# Mutating a minibinder against a GIY-YIG domain-containing protein

The target is a GIY-YIG domain-containing protein from Chloroflexota.

Target sequence: MKFSTEVEMIEVVFERFHDQDYVEKGYDLYVMKNGPGDPLYVGISTRSIWERWFGWNGHMVWDGNIIYGTSSVGRKIEDHLPDSLKWKIQLWTLKDCIKFCERELKRTNRHPDIRFMEPFMIQKLSPILNGSHNLRPGIDTTPKSQKEIEREKCLDQIYKEVFEKSK

Starting binder sequence: SKKKITLRQLNEKAESMGFTDMQRFKFYAFVKRRRYAASGGKDDDDDDNGDQKEIPEAEANEALQEFLRLQ

All structures and outcomes here come from a prediction model, not from measurement, and real binding may differ.

## 1. G50P

The binder's G50, in a loop, only grazes the target's N57. What does a rigid proline do here?

Predicted affinity is about the same. P50 rests against N57, and binder K32 gains a hydrogen bond to that residue, but the added contacts bring no clear benefit. The starting sequence remains the working design.

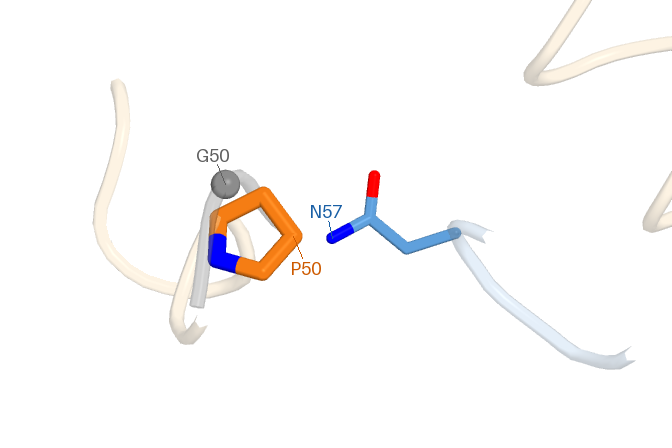
G50P beside target N57, with the old side chain gray, the new one orange and target residues blue. In every panel, a dashed line is a polar contact in that particular model; the discussion ignores those that don't recur across predictions.

## 2. L7V+K26E

In the binder's first helix, L7 brushes target W56. In the second, K26 lies against target D63 and forms a salt bridge with it. How do a smaller side chain and a reversed charge fare together?

Computed binding goes down sharply, and the binder has no reliable placement. Glutamate would face a like charge at D63, a plausible cause, though L7V may contribute.

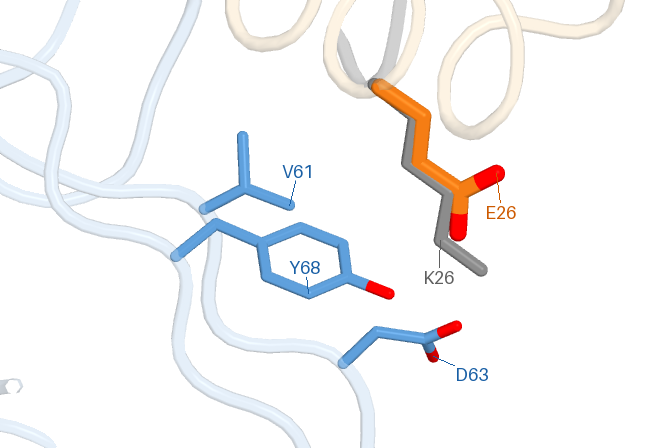
K26E laid onto the working design's pose, with target V61, D63 and Y68.

## 3. K42I+D46L

Binder loop residue K42 leans on target Y159. D46 sits against target Y41 and S72, hydrogen-bonding to S72 and, through its backbone, to R52. What if both become hydrophobic?

The pair is predicted to diminish binding greatly, leaving the complex uncertain. Leucine cannot make aspartate's side-chain hydrogen bonds, which may matter, but the two mutations cannot be judged separately.

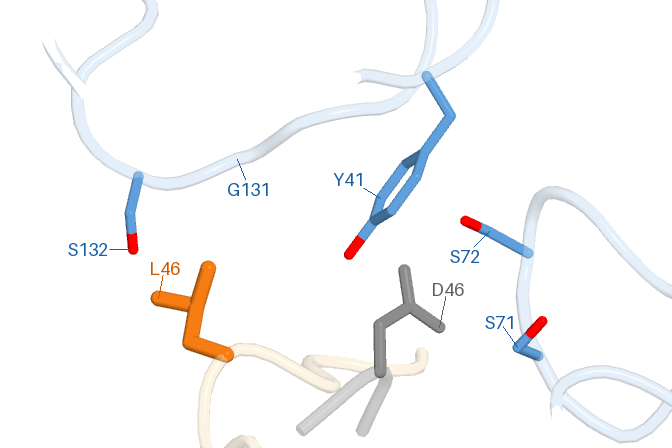
D46L laid onto the working design's pose, with target Y41, S71, S72, G131 and S132.

## 4. K32M

K32, in the binder's second helix, makes only light contact with target N57 and T70. What follows from an uncharged side chain of similar length?

Predicted affinity falls steeply, and no dependable binding arrangement emerges. Lysine's sparse contacts do not explain so large an effect.

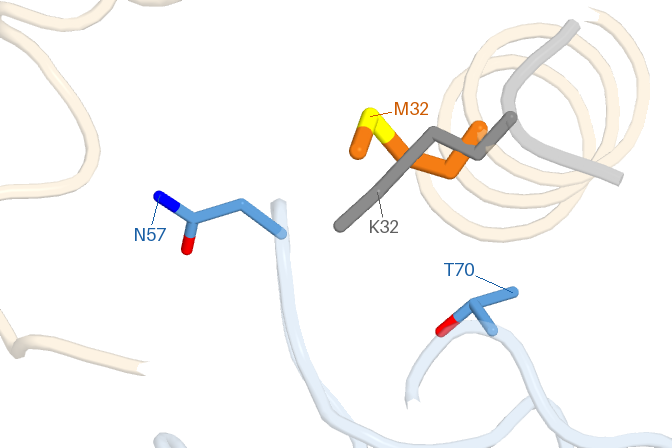
K32M with target N57 and T70.

## 5. Y36Q+G41L

Y36, further along that helix, packs against target R75 and L155, while binder loop residue G41 just reaches L155. What happens with glutamine for the ring and leucine for the glycine?

This variant is far inferior by the score, and its position on the target is unclear. Either lost ring packing or a bulkier, less flexible loop could be responsible.

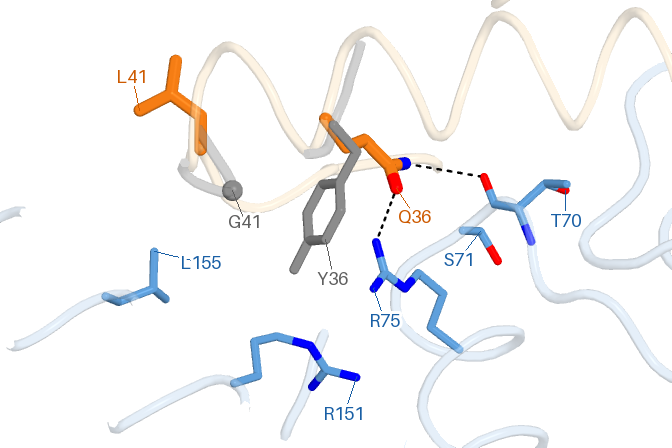
Y36Q+G41L with target T70, S71, R75, R151 and L155.

## 6. D46G

The binder's D46 nestles against target Y41 and S72, with hydrogen bonds to S72 and R52. What does removing its side chain do?

The modelled interaction gets much weaker, with no trustworthy pose. Glycine, like leucine earlier, has no polar side chain to offer S72, which suggests that aspartate's hydrogen bonding helps anchor this loop.

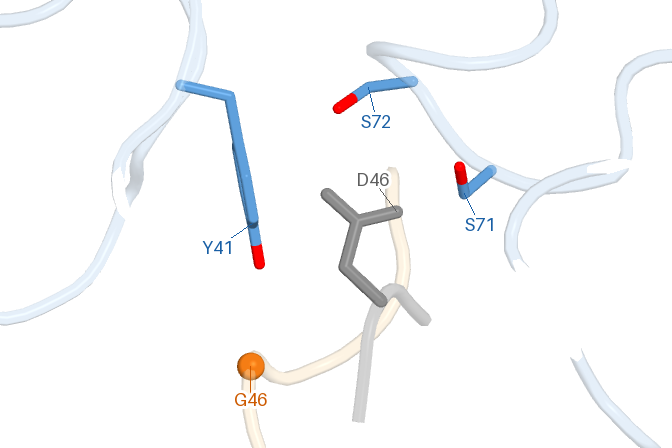
D46G laid onto the working design's pose, with target Y41, S71 and S72.

## 7. Y36I

Binder Y36 lies across target R75 and L155. How does isoleucine, hydrophobic but not aromatic, compare?

Computed binding drops a long way, and the model cannot place the binder with confidence. Hydrophobicity alone seems insufficient: a short, branched side chain probably cannot cover both an arginine and a leucine as the flat ring does.

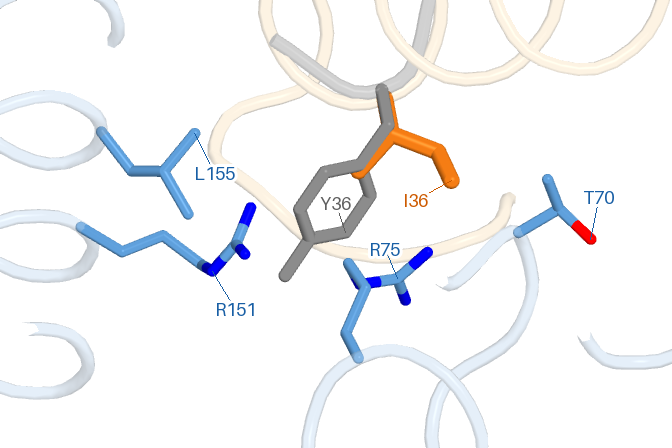
Y36I laid onto the working design's pose, with target T70, R75, R151 and L155.

## 8. K26R+A38S

Binder K26 both packs and pairs its charge with target D63, and A38, in the same helix, skims target I158 and V162. What comes of two conservative mutations?

Predicted affinity falls substantially. R26 keeps the salt bridge but loses the packing on D63, while S38 stays at the edge of the same hydrophobic residues. Binder A29 gains contact with target Y68, and binder D51 a hydrogen bond to W56. Arginine's fit or serine's polarity may be the cost, but these modest shifts hardly explain its size.

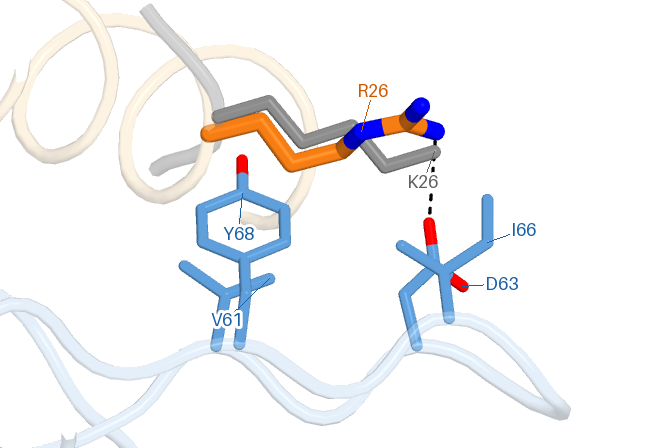
K26R with target V61, D63, I66 and Y68.

## 9. K32R+K42S

The binder's K32 lightly touches target N57 and T70, and its K42 rests on Y159. What if the first keeps its charge as arginine and the second shrinks to serine?

The modelled interaction weakens greatly, and the docking becomes uncertain. Serine is probably too short to reach Y159, though arginine may also fit poorly at position 32.

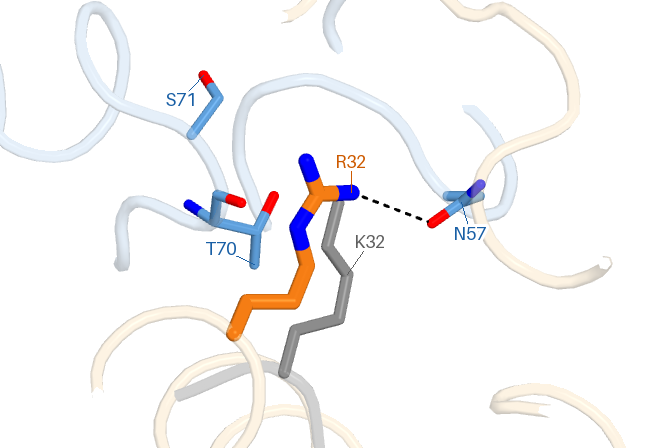
K32R with target N57, T70 and S71.

## 10. K32L

Binder K32 sits at the fringe of target N57 and T70. How does leucine, which favors helices, do in its place?

It is far inferior by the score, with no convincing pose. Methionine and leucine now agree, so lysine's amino group may matter, perhaps through the bond to N57 seen in trial 1. That inference is tentative, since the working design lacks the bond.

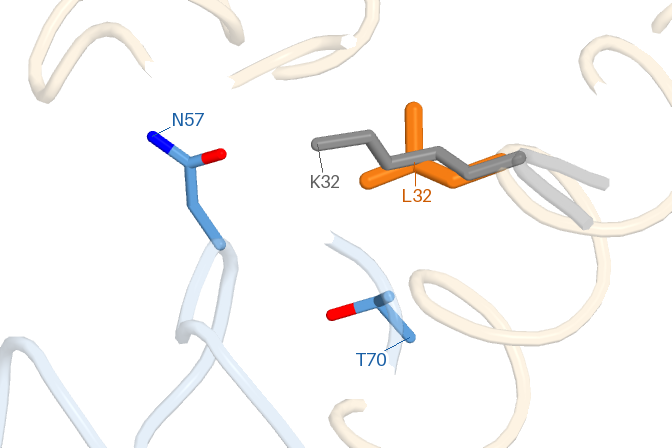
K32L with target N57 and T70.

## 11. N11H

N11, in the binder's first helix, sits against target W56. What does a histidine ring do beside that tryptophan?

It is predicted to diminish binding severely, and the binder's placement is left unresolved. The space may suit a small amide better than a bulkier ring.

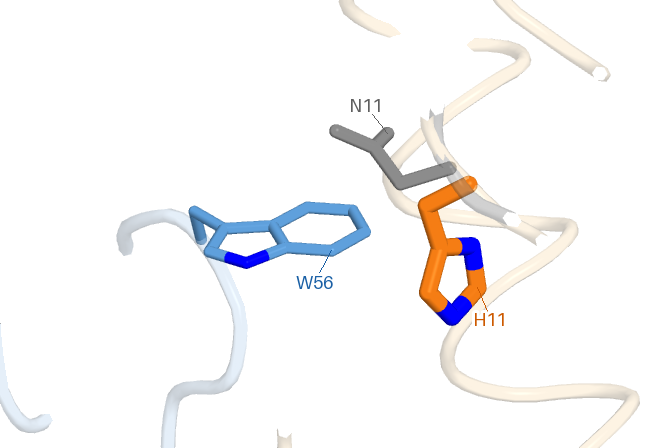
N11H laid onto the working design's pose, with target W56.

## 12. Y36H

The tyrosine at binder position 36 contacts target R75 and L155. What about a smaller, more polar ring?

Computed binding goes down, though less than with isoleucine. H36 still packs against R75 but no longer against L155, and binder K32 picks up a hydrogen bond to N57. A flat ring seems to preserve the arginine contact, while reaching L155 apparently takes a larger one.

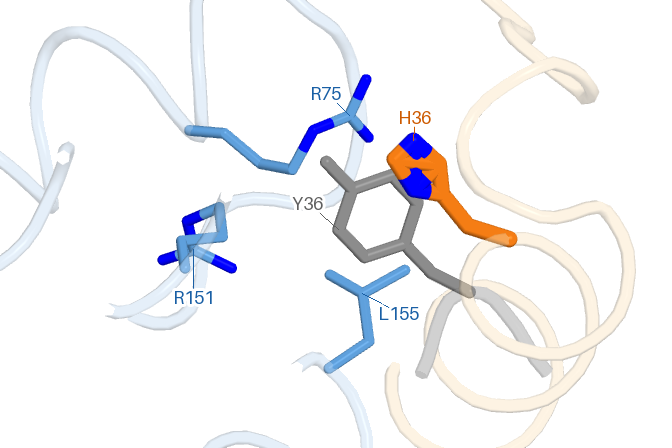
Y36H with target R75, R151 and L155.

## 13. R24E+R33H

In the binder's second helix, R24 grazes target W56. R33 lies on target Y68, hydrogen-bonds to the backbone of G69 and forms a salt bridge with E78, although target R151 carries a like charge nearby. What happens when both arginines are replaced?

Predicted affinity plunges, and no credible complex appears. Histidine is shorter and mostly neutral, so it probably cannot sustain R33's polar contacts, but R24E may share the blame.

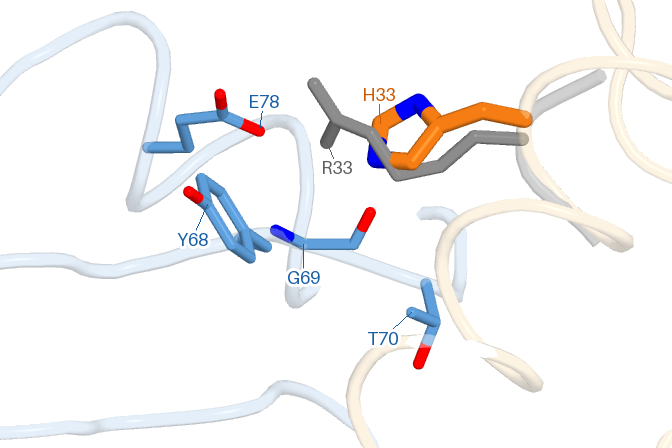
R33H laid onto the working design's pose, with target Y68, G69, T70 and E78.

## 14. F25R

F25, also in the binder's second helix, packs against target G55 and W56. How does arginine compare with phenylalanine here?

The modelled interaction gets stronger, and F25R enters the working design. R25 keeps that packing and adds a hydrogen bond to the backbone of target F54, while binder A29 settles against Y68. Arginine probably suits the site because it can lie along a tryptophan and also donate a hydrogen bond, which phenylalanine cannot.

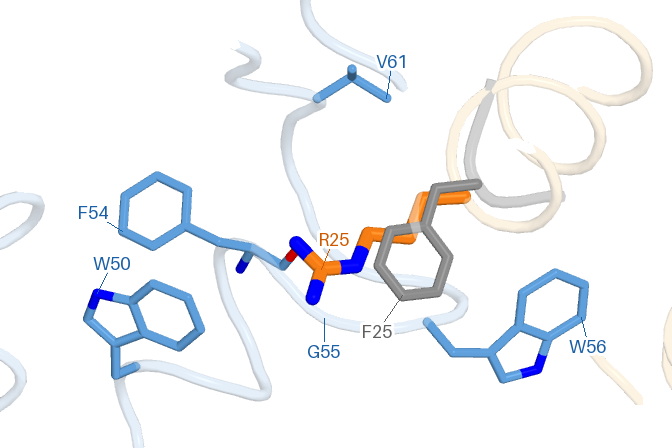
F25R with target W50, F54, G55, W56 and V61.

## 15. R33D

Binder R33 now packs against target Y68 and T70 and bonds to G69 and E78, still near the positive R151. What does an acidic residue do among these mixed charges?

The variant is far inferior to the working design by the score. D33 forms a salt bridge with target R75, and binder D48 gains a hydrogen bond to target T46, but arginine's contacts are gone. As with histidine, lost reach and positive charge are the likely problem.

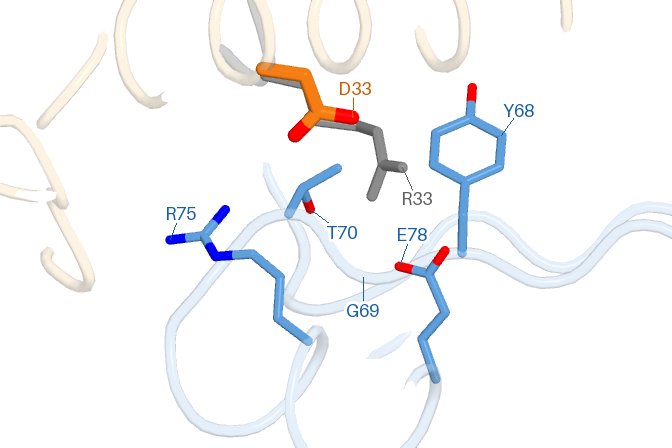
R33D with target Y68, G69, T70, R75 and E78.

## 16. L7Y+D47G

Binder L7 has only marginal contact with target W56, as does binder loop residue D47 with target R52. What results from enlarging one and stripping the other to glycine?

The pair is predicted to boost binding, and both mutations join the working design. Y7 packs against W56, while G47 remains peripheral. Binder D46 gains a backbone hydrogen bond to target Y41 and packing on S72. In exchange, binder R33 loses its packing on T70, and binder D48 loses its salt bridge to target R47 and its packing on R52. Aromatic contact, a more flexible loop or both could explain the gain.

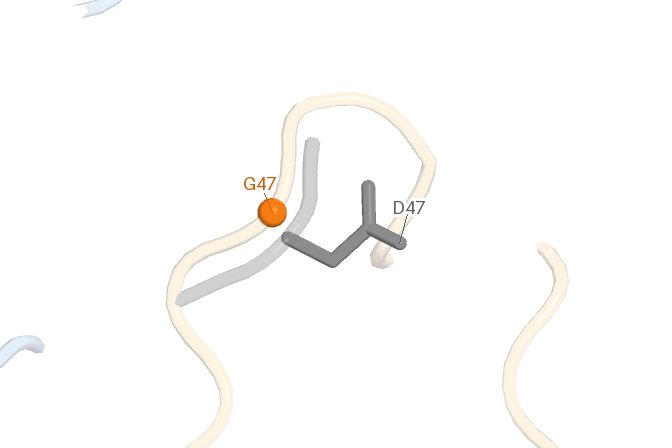
D47G, with no target residue close enough to be drawn.

## What this target wants from a binder

The best design by prediction carries L7Y+F25R+D47G, and its interface is modelled with confidence.

Final sequence: SKKKITYRQLNEKAESMGFTDMQRRKFYAFVKRRRYAASGGKDDDDGDNGDQKEIPEAEANEALQEFLRLQ

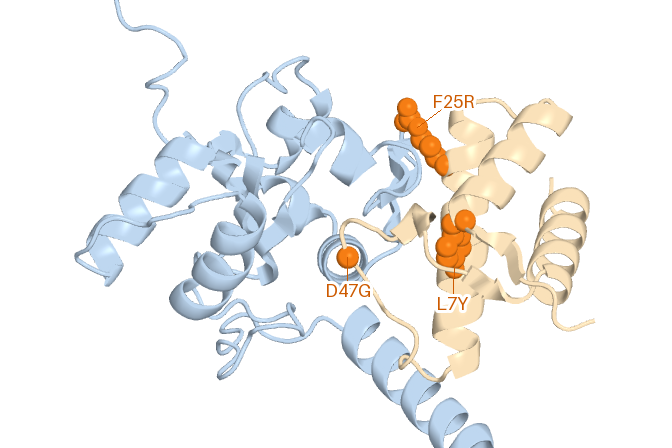
The final complex, with the target pale blue, the binder pale orange and the side chains that differ from the start as orange spheres.

The predictions favor surrounding target W56 with binder Y7, a compact N11, Y28 and R25, which also reaches the backbone of F54. Along the second helix, they favor lysine at 26 facing target D63, arginine at 33 for G69 and E78, and a large aromatic ring at 36 across R75 and L155. Lysine is preferred at 32, for unclear reasons.

In the binder's loop, the predictions favor aspartate at 46 bonding to target S72, with D44 and D48 pairing with target R75 and R52, and K42 resting on Y159. Support for Y7, K26, K42 and G47 comes only from paired mutations, and Y28, D44 and D48 were never varied.

The predictions argue against hydrophobic residues at 32, histidine at 11, smaller side chains at 36, charge reversal at 33 and removing the side chain at 46. Keeping a charge or gaining a contact is no guarantee: the variants with higher predicted affinity add contacts around W56 while preserving the main polar anchors.